A tyrosine beside a patch of leucine, isoleucine and phenylalanine side chains marks this largely helical site, which also takes in a highly charged N-terminal stretch. The target is an RNA polymerase sigma factor 70 region 4 type 2 domain-containing protein from Eubacteriales Family XIII. Incertae Sedis, and the binder is an antibody Fv.

Target sequence: MIEEEKYRDYKADHERRIAKAFSELSVSQRDLLKALYEDGMSKQEYADAIGVSPSAISHRLETIRKKLKKVLR

Starting Fv: VH: QVQLVQSGAEVKKPGASVKVSCKASGYTPFLVAMNWMRQAPGQGLEWMGWIILFVGTTTYADKFQGRVTFTLDTSISTAYMELSRLRSDDTAVYYCARPLTMKDGYFDYWGQGTLVTVSS VL: DVVMTQSPLSLPVTLGQPASISCRSSQSLVDSRGKTDLHWYLQKPGQSPQLLIYLASNRASGVPDRFSGSGSGTDFTLKISRVEAEDVGVYYCMQRRGLPLTFGQGTKLEIK

Here is the predicted structure of the unmutated complex.
């Protein structure tokens, strides 16, 4: 009989790490993700809505990406 | 409605590399894993690994470690699989596939497949 | 690696009759949360695989209720209560309990 412990629950561990990383995002970072990935707004639309350039949105997304990538490694 | 559209068939010589694209249309949930499988002629399915969308974190099956690279171009919603140092036994149909959500481990969406033929 | 073994590998069936496909795993597919990470796909001739059953027993969206999945641990069964012409193809079980993800060899269902 092969021990159950040899096989990591990769999915549950990833979900846990994602939840932790998301809880560490600022309100503005979570709002950006919601706008683009839940509400379907373009970068241009969201940039216009909050009074910044699309390139500013891209920089904020990169900051979020790096934080999440570090947690999900 | 989500669709995964892959690049066209390729014919390669041994030693070459191939890069297959998988373009997502429609809504793509955040942090979903894009999986890559292959199927040799008359054979079953073999998992090659995945890339987590948005962040680009990769996991490769040991068999392909060192020969396969997954990448993303988020500006055009496209994932790529590159397989190097091709051999004749790499001849297969290559598929991208992903689950509906990041919490799912089963594949609701499959690309149409890309035949890669490796022959001298 | 978790080895997935299907039987039979070839399954000729008369239209309207039931069909049953077995899948066995070399290790338990029950995860730490009690979910069974066993899934079934159908690959119709000339097509990509399509999800049929997820988590051992749940039908995917649009899958007719003549398809059912059962089993736990290491022994799983896919049943078709009444085979129709559109059911022809190769059926694969897949596990996600461990990496690498692995598939059974496939069961080719044909109308005889």
């Amino acid at each position: 009989m092969i021990e159950e412990e040899k096989y990591r629950d990769y999915k549950a561990d990833h979900e846990r790490r994602i939840a932790k990383a998301f809880s560490e995002l600022s309100v503005s970072q979570r709002d950006l993700l919601k706008a683009l990935y839940e509400d379907g707004m373009s970068k241009q639309e969201y940039a216009d809505a909050i009074g910044v350039s699309p390139s500013a949105i891209s920089h904020r997304l990169e900051t979020i990406r790096k934080k999440l990538k570090k947690v999900l490694r | 409605q989500v669709q995964l559209v892959q690049s066209g068939a390729e014919v390669k010589k041994p030693g070459a590399s191939v890069k297959v694209s998988c373009k997502a249309s429609g809504y793509t949930p955040f942090l979903v894993a894009m999986n890559w499988m292959r199927q040799a002629p008359g054979q079953g399915l073999e998992w090659m690994g995945w890339i987590i969308l948005f962040v680009g974190t990769t996991t490769y099956a040991d068999k392909f470690q060192g020969r396969v690279t997954f990448t993303l171009d988020t500006s055009i919603s496209t994932a790529y699989m590159e397989l190097s140092r091709l051999r004749s036994d790499d001849t297969a149909v290559y598929y991208c596939a992903r689950p509906l959500t990041m919490k799912d481990g089963y594949f609701d969406y499959w690309g149409q497949g890309t035949l890669v033929t490796v022959s001298s | 690696d978790v080895v997935m073994t299907q039987s039979p590998l070839s399954l000729p069936v008369t239209l309207g009759q039931p069909a049953s496909i077995s899948c066995r795993s070399s290790q338990s597919l029950v995860d730490s949360r009690g979910k069974t990470d066993l899934h079934w796909y159908l690959q119709k001739p000339g097509q990509s695989p399509q999800l049929l059953i997820y988590l051992a027993s749940n039908r995917a969206s649009g899958v007719p209720d003549r398809f059912s999945g059962s089993g736990s641990g290491t022994d799983f069964t896919l049943k078709i209560s009444r085979v129709e012409a559109e059911d022809v193809g190769v059926y694969y079980c897949m596990q996600r309990r461990g990496l690498p993800l692995t598939f059974g060899q496939g069961t080719k269902l044909e109308i005889k």

All structures and binding effects described here are computed, and none is measured. Numbering is sequential along each chain; binder residues are marked VH or VL, and unmarked residues are the target's. Each design is compared with the template, the best sequence so far.

The first design swaps VH phenylalanine 30 to valine and VH phenylalanine 54 to aspartate. The former ring rests on Phe22, Leu33, Tyr37 and Leu68, the latter on Tyr37, Leu61, Ile64, Arg65 and Leu68. The design ranks far lower and cannot be placed reliably, plausibly because a charge now faces a hydrophobic surface.

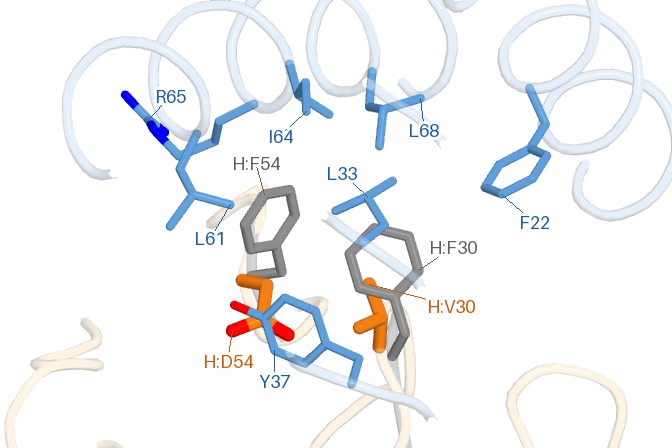
VH phenylalanine 30 to valine and phenylalanine 54 to aspartate, overlaid on the template's pose, with old side chains gray, new ones orange and target residues, including Tyr37 and Leu68, blue. Here and below, any dashes link polar atoms that lie close in one sampled model; some don't hold up in repeat predictions, and the text doesn't count them.

VH tyrosine 27 to asparagine replaces a hydrogen-bond partner of the Tyr37 backbone, while VL arginine 96 to serine replaces a residue grazing Lys11. The ranking holds level. VH Asn27 makes no lasting contact and VL Ser96 only brushes Tyr10 and Lys11, so that hydrogen bond seems dispensable.

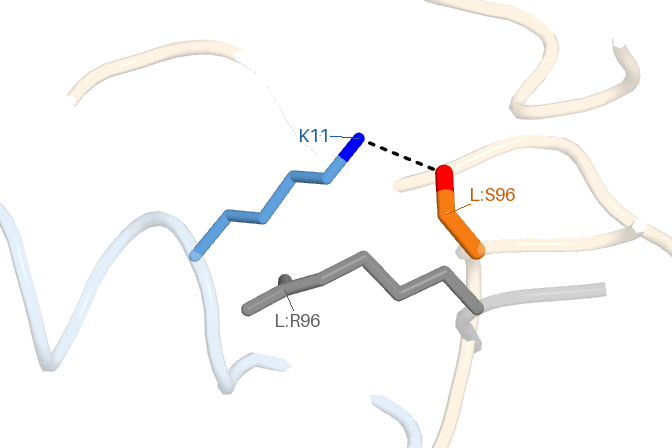
VL arginine 96 to serine, beside Lys11.

The next design pairs VH phenylalanine 30 to valine, on the hydrophobic patch, with VL arginine 97 to glycine, against Tyr7. It ranks higher and becomes the template. VH Val30 keeps Phe22, Leu33 and Tyr37, while VH Leu31 gains Phe22 and VH Phe54 gains Leu33; VL Gly97 merely skims Arg8. The smaller valine may let its neighbours settle closer, and its presence here implicates the aspartate in the first design's fall.

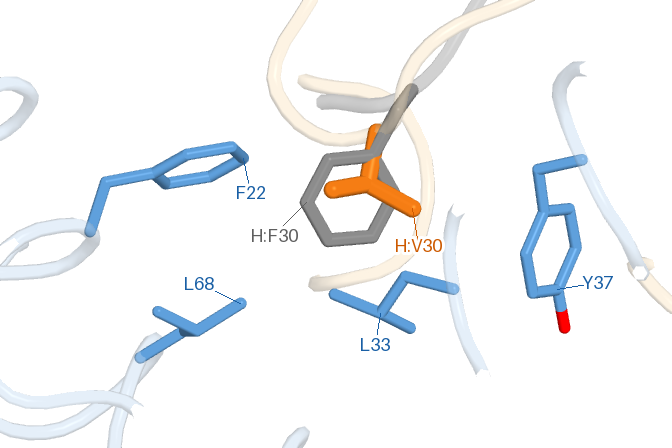
VH phenylalanine 30 to valine, among Phe22, Leu33, Tyr37 and Leu68.

VH threonine 57 to isoleucine and VH lysine 103 to tyrosine follow. The threonine scarcely reaches Lys69, and the lysine has no steady partner in this template. The pair is predicted to strengthen binding and is kept. VH Ile57 lies against Lys69, Leu72 and Arg73, and VH Tyr103 against Glu15 and Ile18. Both probably bury more surface, since even charged residues offer nonpolar stems.

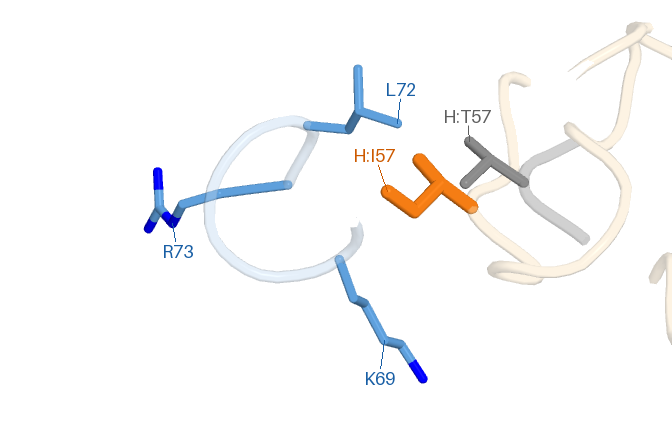
VH threonine 57 to isoleucine, with Lys69, Leu72 and Arg73.

VH leucine 31 to tyrosine alters a residue nestled among Ile18, Phe22, Leu68 and Leu72, and VL glycine 98 to serine one that grazes Arg8. Predicted binding weakens sharply, and no dependable pose emerges. Tyrosine may be too bulky and polar for the hollow, although the serine could share the blame.

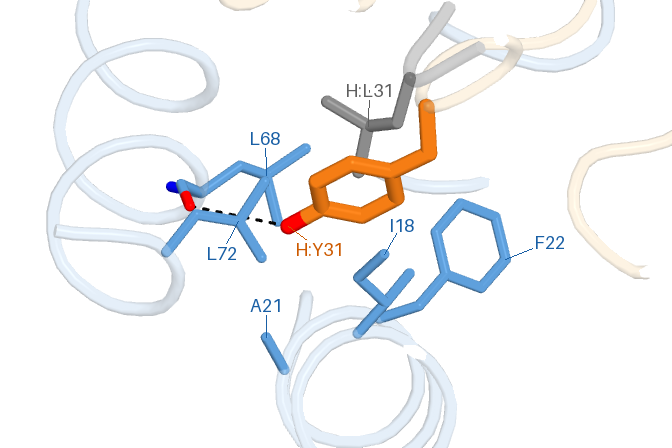
VH leucine 31 to tyrosine, amid Ile18, Phe22, Leu68 and Leu72.

Another design combines VH tyrosine 103 to leucine, VL arginine 33 to proline and VL glycine 97 to alanine. The tyrosine covers Glu15 and Ile18, the arginine forms a salt bridge with Glu15 near Arg16, and the glycine skims Arg8. This combination ranks lower. VH Leu103 retains only Ile18, VL Pro33 disengages, and VL Ala97 brushes Tyr7 and Lys11. Losing both contacts with Glu15 is a plausible cause.

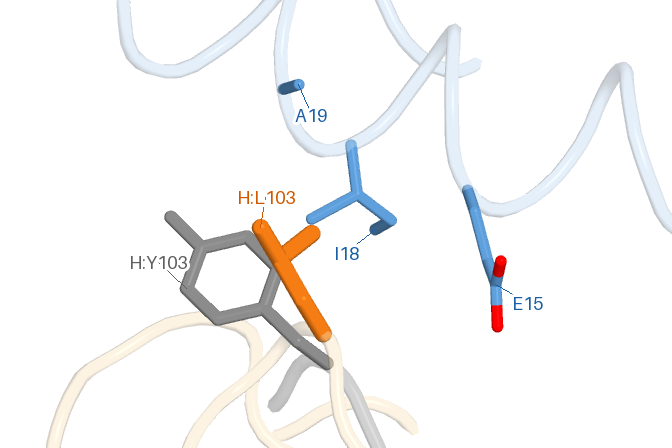
VH tyrosine 103 to leucine, near Glu15 and Ile18.

VH glycine 105 to phenylalanine comes with VL arginine 96 to serine and VL glycine 97 to arginine. The VH glycine has no steady contact, while the VL pair lightly touches Arg8, Lys11 and His14. The swaps are predicted to stabilize the complex and are carried forward. The pose shifts: VH Phe105 sits on Tyr10, Lys11 and His14, VL Ser96 makes backbone hydrogen bonds with Tyr10 and Lys11, and VH Met102 gains one with His14. VL Arg97 makes only glancing contacts. The new ring may fill vacant space, but its share is not isolated.

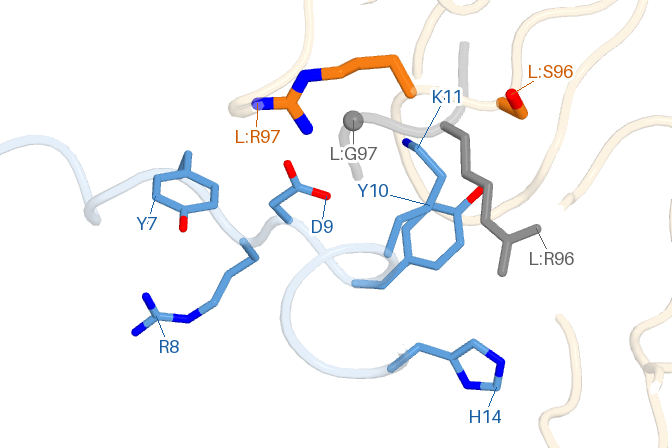
VL arginine 96 to serine and glycine 97 to arginine, along Tyr7 to Lys11 and His14.

The same VL positions, facing Tyr7 through Lys11, change again: serine 96 to phenylalanine and arginine 97 to alanine. Predicted binding is essentially unchanged. VL Phe96 leans on Tyr10 and Lys11 and keeps the latter's backbone bond, while VL Ala97 stays peripheral. The added packing may offset contacts lost by VL Asp31 and VL Ser32.

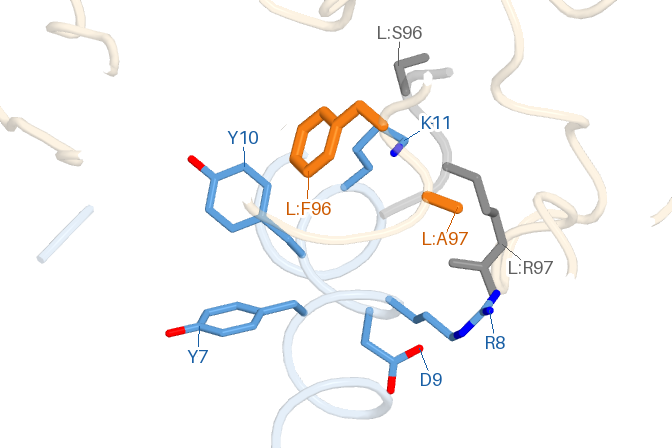
VL serine 96 to phenylalanine and arginine 97 to alanine, along Tyr7 to Lys11.

VH phenylalanine 54 to glutamate, VH phenylalanine 105 to valine and VL arginine 33 to leucine replace, respectively, the ring on Leu61, Ile64, Arg65 and Leu68, the ring on Tyr10, Lys11 and His14, and the bridge to Glu15. The design ranks far lower, with no trustworthy pose. As with aspartate, an acid at VH 54 probably suits the patch poorly, though the other swaps may contribute.

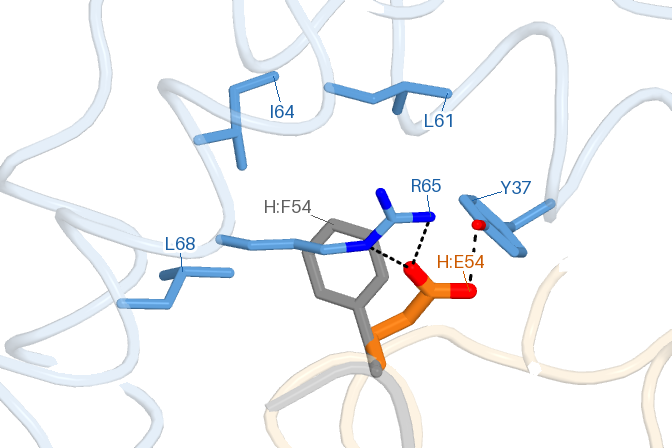
VH phenylalanine 54 to glutamate, facing Leu61, Ile64, Arg65 and Leu68.

VL aspartate 31 to asparagine neutralizes a residue paired with Lys11 but close to Asp9, and VL arginine 97 to histidine changes a glancing contact. The rank is about the same. VL Asn31 disengages and VL His97 remains marginal; lost attraction and relieved repulsion may cancel.

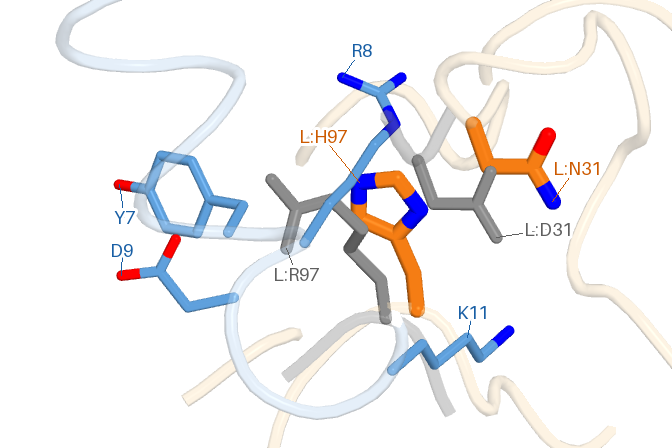
VL aspartate 31 to asparagine and arginine 97 to histidine, near Tyr7, Asp9 and Lys11.

Next come VH methionine 102 to glutamine, at a residue touching His14 and Ile18, and VL glycine 98 to alanine, at the edge of Tyr10. Modelled stability hardly moves. VH Gln102 keeps the backbone bond to His14, and VL Ala98 still grazes Tyr10. Packing against Ile18 passes to VH Leu31, perhaps in compensation.

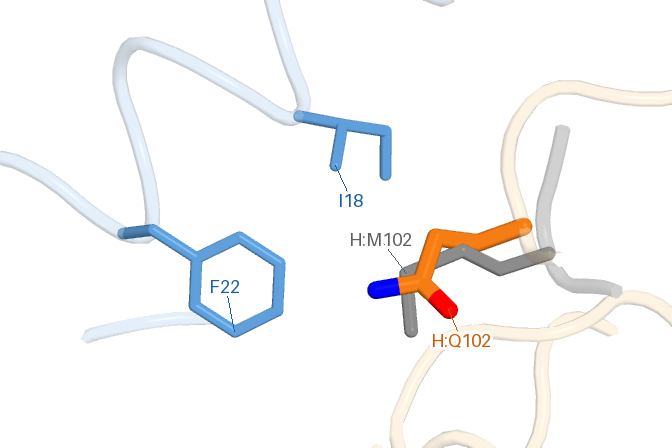
VH methionine 102 to glutamine, with Ile18 and Phe22.

VH valine 30 to alanine and VL aspartate 37 to serine alter a contact with Tyr37 and a salt bridge with Lys11, respectively. Together they are predicted to destabilize the complex. VH Ala30 still meets Tyr37, and VL Ser37 hydrogen-bonds to Lys11. The cost may lie in the missing charge pair, the smaller nonpolar surface, or both.

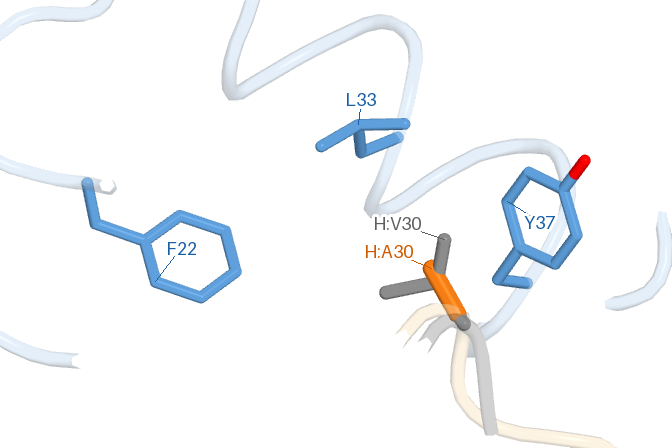
VH valine 30 to alanine, beside Phe22, Leu33 and Tyr37.

A further design swaps VH tryptophan 50 to serine, VL aspartate 31 to glycine and VL serine 96 to glycine. The tryptophan rests on Tyr10, the aspartate pairs with Lys11, and the serine bonds to both. It ranks alongside the template. None of the replacements holds the target steadily, and the contacts do not readily explain this tolerance, although VH Val30 regains Phe22 and VH Leu31 regains Ile18.

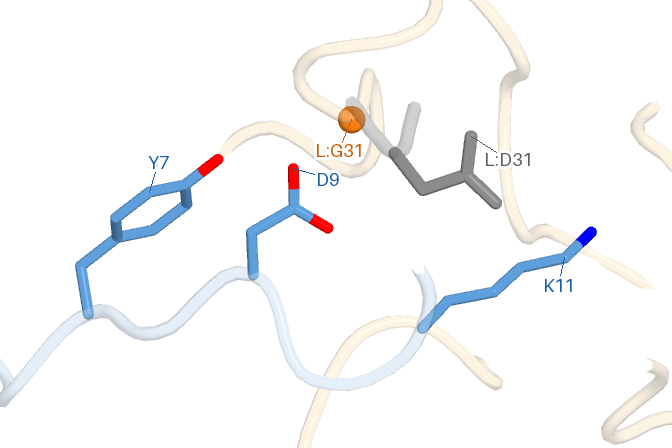
VL aspartate 31 to glycine, near Tyr7, Asp9 and Lys11.

VH tyrosine 103 to arginine and VH phenylalanine 105 to aspartate put complementary charges where one ring covers Glu15 and Ile18 and the other Tyr10, Lys11 and His14. The swaps are predicted to weaken binding greatly. VH Asp105 does bridge to Lys11, but VH Arg103 hardly reaches Glu15, and backbone bonds to Asp9, Lys11 and His14 disappear. Charge pairing apparently cannot replace aromatic packing here.

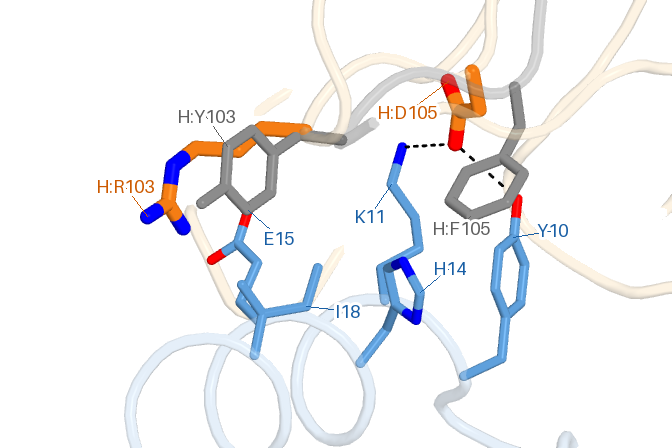
VH tyrosine 103 to arginine and phenylalanine 105 to aspartate, with Tyr10, Lys11, His14, Glu15 and Ile18.

In VL, arginine 33 to asparagine, serine 96 to threonine and glycine 98 to aspartate alter the Glu15 bridge, the bonds to Tyr10 and Lys11, and a light touch on Tyr10. Predicted binding stays much the same. VL Thr96 keeps the Tyr10 bond, while VL Asn33 and VL Asp98 only brush the target, suggesting that the bridge adds little.

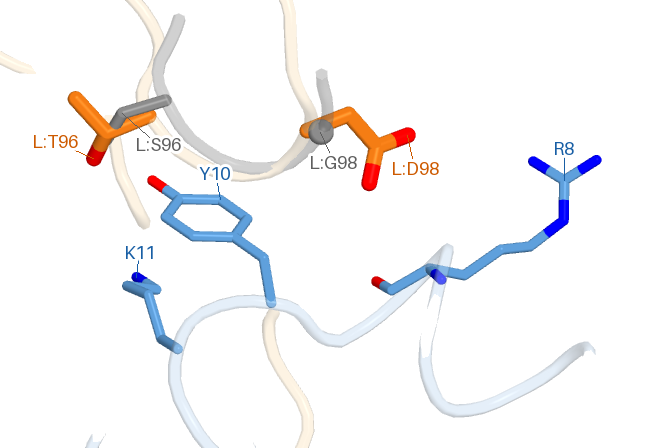
VL serine 96 to threonine and glycine 98 to aspartate, near Arg8, Tyr10 and Lys11.

The best design overall differs from the start by VH Val30, VH Ile57, VH Tyr103, VH Phe105 and VL Ser96. It ranks far higher than the start, and its interface is modelled with confidence.

Final Fv: VH: QVQLVQSGAEVKKPGASVKVSCKASGYTPVLVAMNWMRQAPGQGLEWMGWIILFVGITTYADKFQGRVTFTLDTSISTAYMELSRLRSDDTAVYYCARPLTMYDFYFDYWGQGTLVTVSS VL: DVVMTQSPLSLPVTLGQPASISCRSSQSLVDSRGKTDLHWYLQKPGQSPQLLIYLASNRASGVPDRFSGSGSGTDFTLKISRVEAEDVGVYYCMQSRGLPLTFGQGTKLEIK

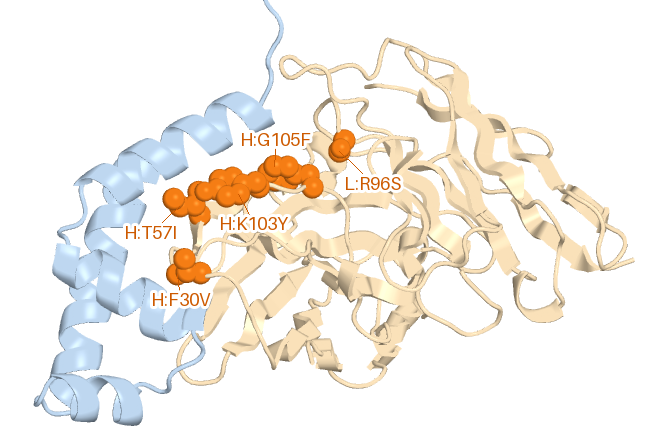
The whole complex, with the target pale blue, the binder pale orange and side chains that differ from the start as orange spheres.

The predictions favor a binder that covers this target with nonpolar VH side chains: phenylalanine at 54 against Leu61, Ile64 and Leu68, leucine at 31 between Phe22 and Leu72, a compact valine at 30 on Tyr37, and branched residues at 55 and 57 beside Lys69 and Leu72. They also favor aromatic rings at VH 103 and 105 along the helix from Tyr10 to Ile18, and possibly an aspartate at VL 37 opposite Lys11. VL 31, 96 and 97 accept varied side chains. Because the swaps come in groups, each preference is an inference. The changes to avoid appear to be an acid at VH 54, a bulky polar ring at VH 31, and charges in place of the rings at VH 103 and 105, even with an opposite charge nearby.